# A minibinder against a Saprospiraceae transposase domain

The target is a transposase IS200-like domain-containing protein from Saprospiraceae.

Target sequence: MRTNPHLPYRKDLRLKGNDYSREGAYFITICCQEMRHRFGKVINGVMQFNECGQIAHDEWAELKARYPHCDFDVFQIMPNHLHGIVVVGAQTVPVLAGTTARVVRAASISDMMSAYKSIVACRCLEIYKSKNQQMGKLWLRSYDDEIIRDERAFKSISNYIINNPKKWSEK

Starting binder sequence: MSESEEIYEILLKKVLKALRKNKKEIKEKKSLSFPAVQLLADADQILEEVVSEEEKLKFFREVEKELDEIIK

Co-folded model of the target and the binder:
Amino acid sequence: MRTNPHLPYRKDLRLKGNDYSREGAYFITICCQEMRHRFGKVINGVMQFNECGQIAHDEWAELKARYPHCDFDVFQIMPNHLHGIVVVGAQTVPVLAGTTARVVRAASISDMMSAYKSIVACRCLEIYKSKNQQMGKLWLRSYDDEIIRDERAFKSISNYIINNPKKWSEK
Amino acid sequence: MSESEEIYEILLKKVLKALRKNKKEIKEKKSLSFPAVQLLADADQILEEVVSEEEKLKFFREVEKELDEIIK
Repeated sequence: MRTNPHLPYRKDLRLKGNDYSREGAYFITICCQEMRHRFGKVINGVMQFNECGQIAHDEWAELKARYPHCDFDVFQIMPNHLHGIVVVGAQTVPVLAGTTARVVRAASISDMMSAYKSIVACRCLEIYKSKNQQMGKLWLRSYDDEIIRDERAFKSISNYIINNPKKWSEK
Repeated sequence: MSESEEIYEILLKKVLKALRKNKKEIKEKKSLSFPAVQLLADADQILEEVVSEEEKLKFFREVEKELDEIIK
């Protein structure tokens, strides 16, 4: 029987007053415009970042520090897209002001992904300018998110993400 | 029509059909669905071996034009 309702976030840290209506793990995909290979190439099943790929990787790795209500541990940058899992906790978080706590709305997945895309594009633009090259639009205009329904799906999607460079090489 | 032109057209039909089939979801989410994204990734790898880079970019510009029409 596979009835583990526990999602891969720390539910034992639920606090009174927090909004948990959007809790869960979400499978994220973001593509480069025109599926251009902006981030590097896969060699022998290993993603080899160019400068923009390193920026995309590093900015994703920074998301935990920017958005502590989420986890972003599982991700993979590919030459023309990326995949990640965003584990969302409370949609509101307590903020201490003096001796009183109050609740503020935490950033949504849409807010977080929009900011990520903007920061990466801005930093990549600096690289293109330094090489006297035109970047144009880096990203396809949007991103895909899909809720991960249970722990089995989480493991399966995690393995898909981790193995993406190997599968790319086998094609 | 050459073999590469046939492959181009077959893939384009498949991708556009997938976008149209999922039109409501795409419009609501303002994004591709994961099956459509996977199809784009597969198309990229096939086209990379079959057509020029310029033709591959043209393919995805056509796909993005359809996406823009759905979302607008």

All structures and outcomes described here come from model predictions, and none has been measured in an experiment.

## Helices 2 and 3 and the loop before them

Step 1 makes two replacements in the starting binder, our first template: p.Gln38Met and p.Glu64Asp. Gln38, in helix 2, hydrogen-bonds to target Tyr160. Glu64, in helix 3, lies against target Gln33, Glu34 and Leu140, with hydrogen bonds to Gln33 and the backbone of Glu34.

Predicted affinity is lower, and the template stays. The variant cannot be placed reliably on the target, so its contacts are unknown. Methionine lacks glutamine's hydrogen-bonding amide and aspartate has a shorter reach than glutamate, so either could be responsible.

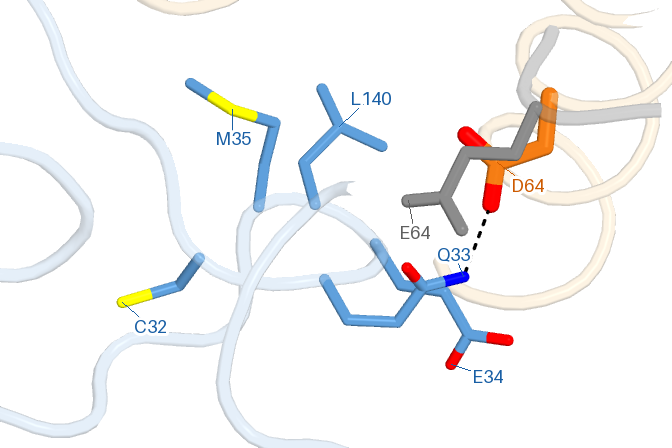
Binder p.Glu64Asp beside target Gln33, Glu34 and Leu140, with the old side chain in gray, the new one in orange and target residues in blue. The close-ups each come from a single predicted structure, whose polar contacts are dashed; some don't hold up in repeat predictions, and the text doesn't count them.

Step 2 combines p.Ser31Ala with p.Phe60Tyr. Ser31, in the binder's loop, hydrogen-bonds to the backbone of target Tyr143, while Phe60, in helix 3, rests against target Glu34 and Met35.

The pair is predicted to be very damaging and is dropped. Again, no trustworthy binding arrangement emerges. One replacement removes a bonding hydroxyl and the other adds a hydroxyl to a ring that may have no room for it; their effects cannot be separated.

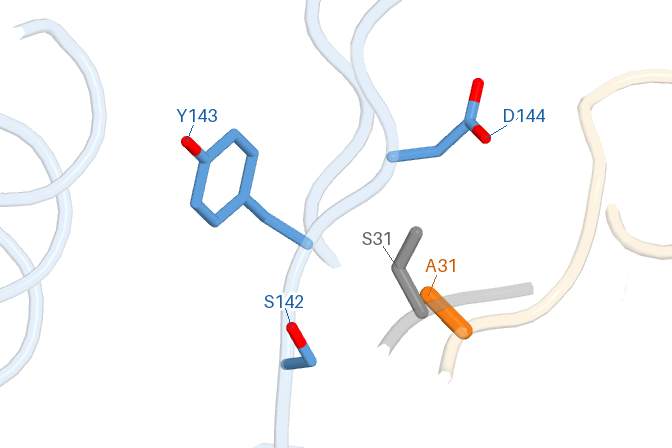
Binder p.Ser31Ala with target Ser142, Tyr143 and Asp144.

Step 3 is p.Ser33Thr alone. This loop serine only grazes target Asp144 and Glu146.

The modelled interface improves, and the variant becomes the template. Thr33 touches the same two residues just as lightly, so contacts do not explain the gain. Its branched side chain may steady the loop where it leads into helix 2.

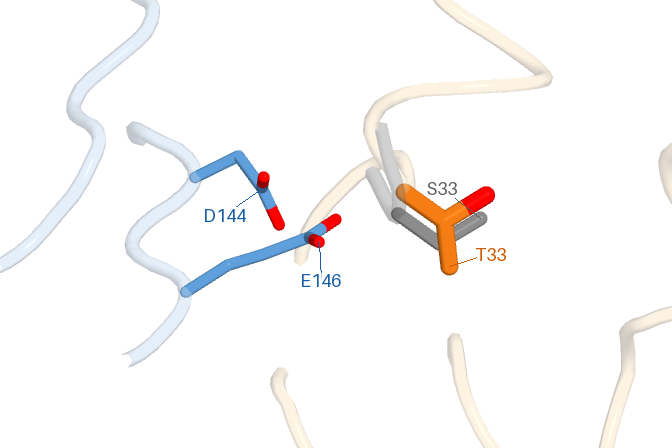
Binder p.Ser33Thr with target Asp144 and Glu146.

Step 4 brings p.Arg20Lys and p.Ala41Ile. Arg20, in helix 1, has no lasting contact with the target, and Ala41, in helix 2, brushes target Met35.

Predicted affinity is much higher, and both replacements join Thr33 in the template. Lys20 remains out of contact, whereas Ile41 now leans on target His81; binder Val37 loses its contact with target Cys31. The larger hydrophobic side chain plausibly fills space that alanine leaves empty, although neither replacement is tested alone.

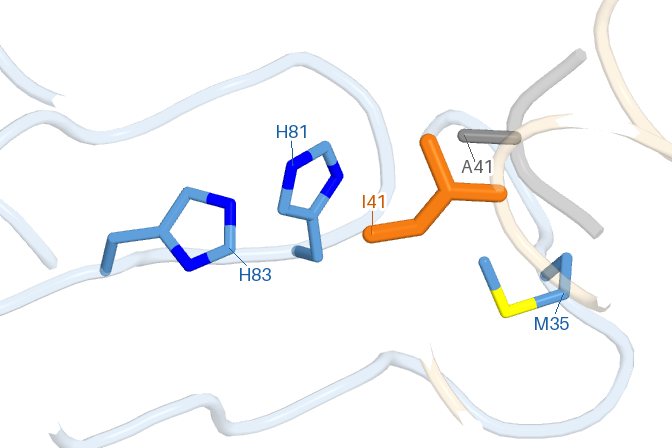
Binder p.Ala41Ile with target Met35, His81 and His83.

Step 5 introduces p.Leu32Pro in the loop. In the current template, Leu32 makes only glancing contact with target Leu140 and Asp144.

This is predicted to be tolerated, with no real gain, so leucine stays. Pro32 keeps the same faint contacts. Proline restricts the backbone and cannot donate a backbone hydrogen bond, which suggests that this position needs neither much flexibility nor that donor.

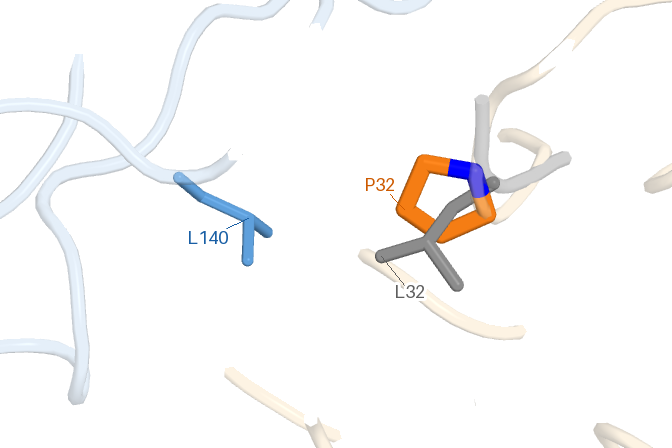
Binder p.Leu32Pro with target Leu140.

## The target's Glu34–Met35 loop and Asp144–Glu146 strand

Step 6 pairs p.Glu28Asp with p.Phe60Leu. Glu28, in helix 1, forms no persistent target contact; Phe60 covers target Glu34 and Met35.

The variant scores far below the template and is set aside. Asp28 has no steady partner either, Leu60 still reaches both target residues, and binder Glu64 picks up a hydrogen bond to target Gln33. These contacts do not account for the loss. Leucine may cover the patch less well than a flat ring, or aspartate, a poorer helix former than glutamate, may unsettle helix 1.

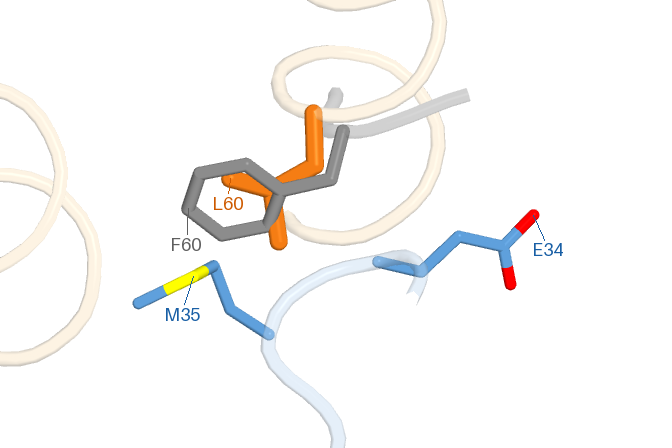
Binder p.Phe60Leu with target Glu34 and Met35.

Step 7 tests p.Phe34His in helix 2. Binder Phe34 sits against target Phe27 and Glu146, and its backbone hydrogen-bonds to target Asp144 and Glu146.

The design scores about level with the template, which is retained. His34 preserves both side-chain contacts and the backbone bond to Asp144. The bond to Glu146 disappears, as does binder Lys29's salt bridge to that residue, while binder Val37 and Leu67 gain contacts with target Asp144 and Arg141, respectively. A smaller, more polar ring apparently serves here too.

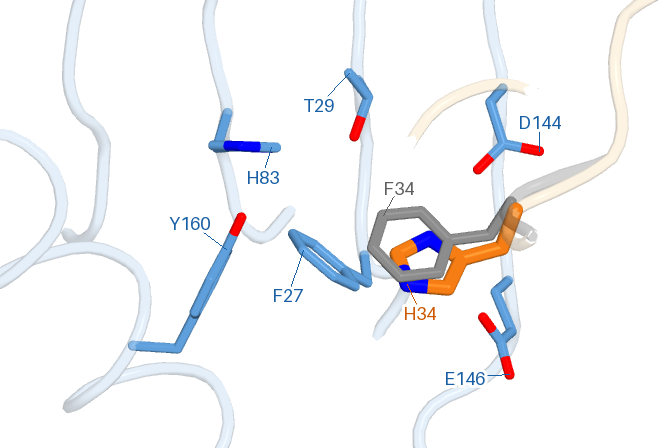
Binder p.Phe34His with target Phe27, Asp144, Glu146 and their neighbors.

Step 8 alters helix 3 with p.Phe60Val and p.Glu64Ser. Phe60 contacts target Glu34 and Met35. Glu64 lies along target Gln33, Glu34 and Leu140 and bonds to the backbone of Glu34, despite their like charges.

The modelled interface deteriorates sharply, and neither replacement is kept. Val60 retains both partners, but Ser64 manages only a light touch on Leu140, and binder Asp44 loses its hydrogen bond to target His37. Gains elsewhere, including a salt bridge from binder Lys29 to target Asp145, do not compensate. Shrinking two side chains on one helix face probably leaves this target loop poorly supported.

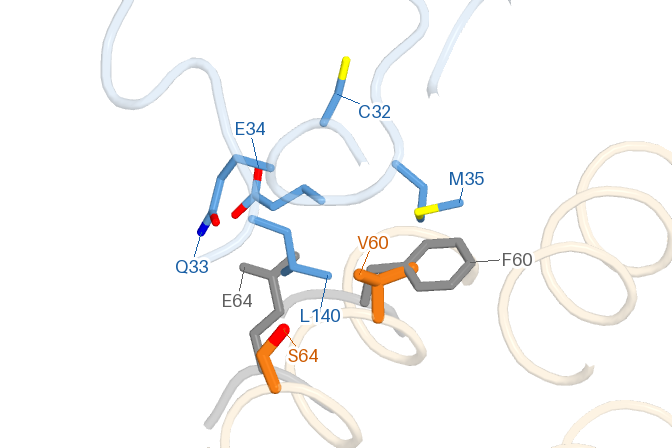
Binder p.Glu64Ser and p.Phe60Val with target Gln33, Glu34, Met35 and Leu140.

Step 9 applies p.Lys29Val and p.Ile41Ser. Lys29, in helix 1, forms salt bridges with target Asp144 and Glu146 and a hydrogen bond to the backbone of Asp145. Ile41 meets target His81.

Together they are predicted to weaken binding greatly, so the template stands. No dependable model of the complex results. Valine offers no charge to the acidic strand and serine little surface to His81; either loss, or both, could explain the outcome.

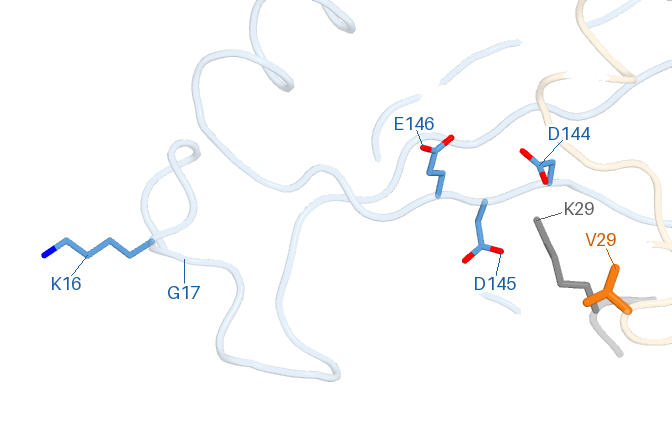
Binder p.Lys29Val with target Asp144, Asp145 and Glu146.

## Binder position 61 and target Glu34

Step 10 makes p.Arg61Tyr in helix 3. Arg61 lies against target Glu34 and forms a salt bridge with it, but is also near the positive charge of target Arg36.

The replacement is predicted to be damaging and is not adopted. Tyr61 hardly reaches Glu34. The salt bridge and close fit seem to be worth more than any relief from repulsion by Arg36.

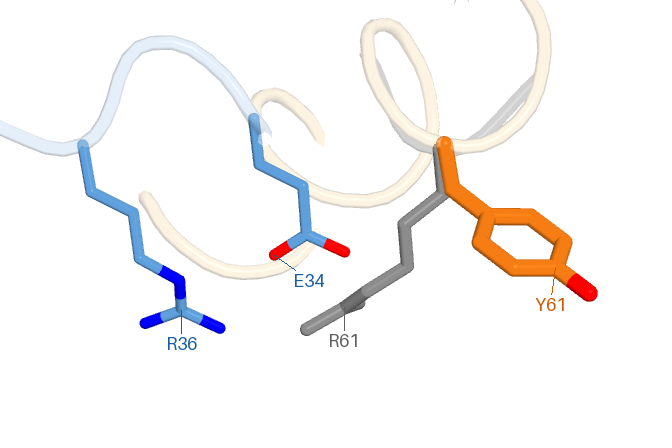
Binder p.Arg61Tyr with target Glu34 and Arg36.

Step 11 tries p.Arg61Leu, exchanging the same salt-bridging arginine for an aliphatic side chain.

Predicted affinity falls far below the template's, and arginine remains. Leu61 also only skims target Glu34, though binder Glu64 gains a hydrogen bond to target Gln33. Both neutral variants point to a preference for a long, positive side chain here. The contacts leave unexplained why leucine fares worse than tyrosine.

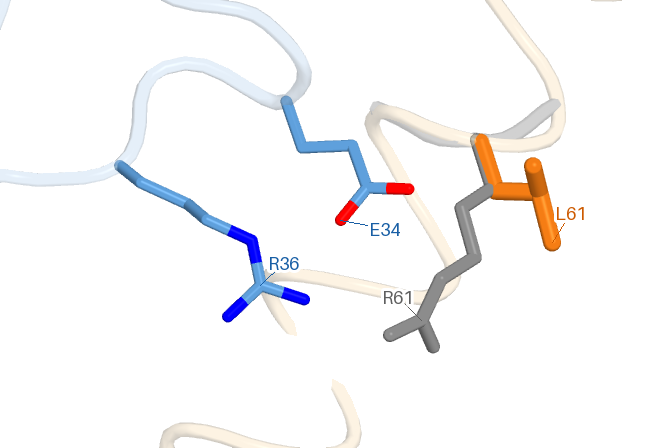
Binder p.Arg61Leu with target Glu34 and Arg36.

## The aromatic contacts and their surroundings

Step 12 joins p.Phe34Tyr and p.Phe60Pro. Binder Phe34 contacts target Phe27 and Glu146 and makes backbone bonds to Asp144 and Glu146; Phe60 contacts target Glu34 and Met35.

This variant scores below the template and is discarded. Tyr34 keeps only its side-chain contact with Glu146, and Pro60 only its contact with Glu34. Binder Lys29 loses its bonds to the acidic strand, while binder Leu32 settles against target Leu140 and Ser142 and forms a backbone bond with Arg141. The loop seems to shift, perhaps because of the added hydroxyl or because proline distorts helix 3. The contacts do not show why the penalty is milder than in the other steps involving Phe60.

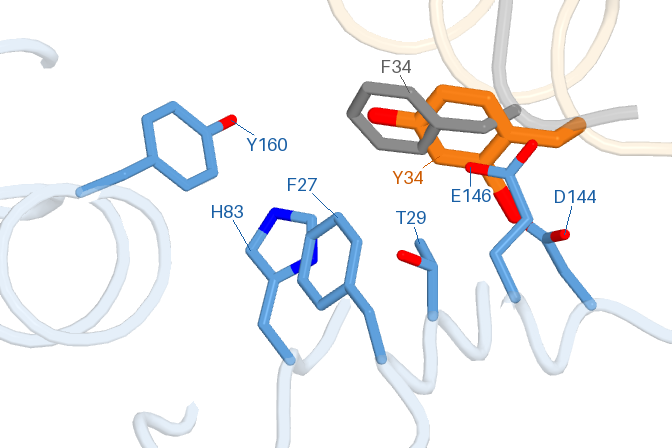
Binder p.Phe34Tyr with target Phe27, Asp144, Glu146 and their neighbors.

Step 13 changes helix 2 with p.Gln45Arg and p.Glu48Ile. Gln45 rests on target Trp168 and Lys171, and Glu48 just brushes target His37.

The pair is predicted to be tolerated but brings no advantage, and the template is unchanged. Arg45 stays against Trp168 and hydrogen-bonds to its backbone, while Ile48 remains marginal. Target Lys171 loses both its contact with position 45 and its salt bridge to binder Asp42, possibly repelled by the arginine. Gains and losses appear to cancel.

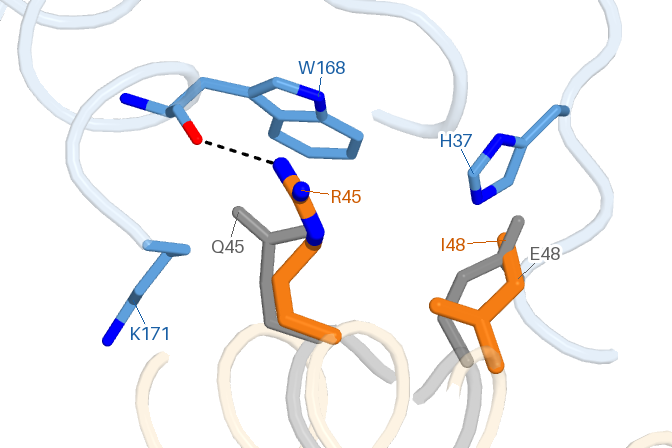
Binder p.Gln45Arg and p.Glu48Ile with target His37, Trp168 and Lys171.

Step 14 is p.Lys56Phe in helix 3, where the lysine has only slight contact with target His37.

The modelled interface deteriorates markedly, so Lys56 stays. Phe56 does make a new contact, with target Met35, and no lost contact explains the result. The ring may crowd a patch already served by binder Leu40 and Phe60, or the lysine's charge may help the binder itself. An added hydrophobic contact is not automatically a gain.

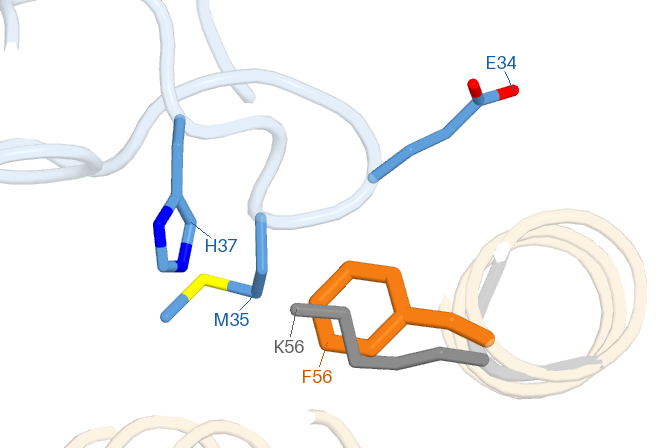
Binder p.Lys56Phe with target Glu34, Met35 and His37.

Step 15 places p.Lys30His in the loop. Lys30 hydrogen-bonds through its backbone to target Ser142.

Predicted affinity is essentially unchanged, and the replacement is not carried forward. His30 makes the same bond. Because that bond uses main-chain atoms, the side chain's identity probably matters little.

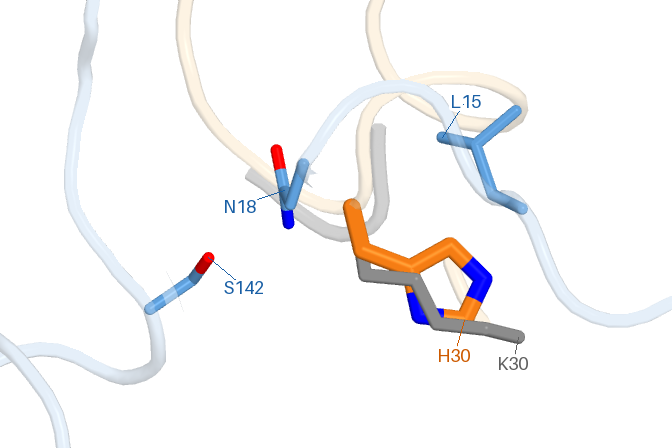
Binder p.Lys30His with target Leu15, Asn18 and Ser142.

## The interface as a whole

The best design is the template from step 4, carrying p.Arg20Lys, p.Ser33Thr and p.Ala41Ile. It scores far above the starting binder, and its interface is predicted with confidence.

Final binder sequence: MSESEEIYEILLKKVLKALKKNKKEIKEKKSLTFPAVQLLIDADQILEEVVSEEEKLKFFREVEKELDEIIK

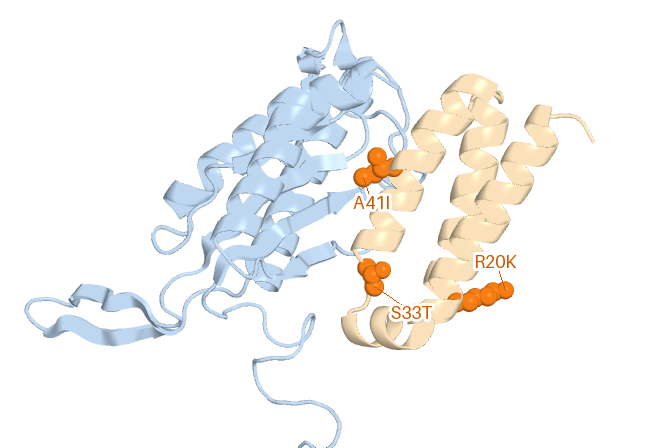
The whole final complex, with the target in pale blue, the binder in pale orange and side chains that differ from the start as orange spheres.

Against the target's Gln33–Arg36 loop, the predictions favor a long, positive side chain at binder position 61, as arginine provides for target Glu34. They also support keeping Phe60 over target Met35 and the long, hydrogen-bonding Glu64, although both are only ever replaced alongside another residue.

Along the target's Ser142–Glu146 stretch, the favored arrangement has a positive Lys29, a hydroxyl at 31, threonine at 33 and a ring at 34, either phenylalanine or histidine. In helix 2, it has a bulky hydrophobic residue at 41 against target His81 and a hydrogen-bonding Gln38 facing target Tyr160. The evidence for positions 29, 31, 38 and 41 also comes from paired replacements. Binder Asp44, bonded to target His37 and Asn80, belongs to the interface but is untested.

Binder positions 30, 32, 45 and 48 accept the alternatives tried, without predicted benefit. The predictions argue against neutralizing Arg61 or putting phenylalanine at 56 and, less directly, against shortening the side chains at 41, 60 and 64.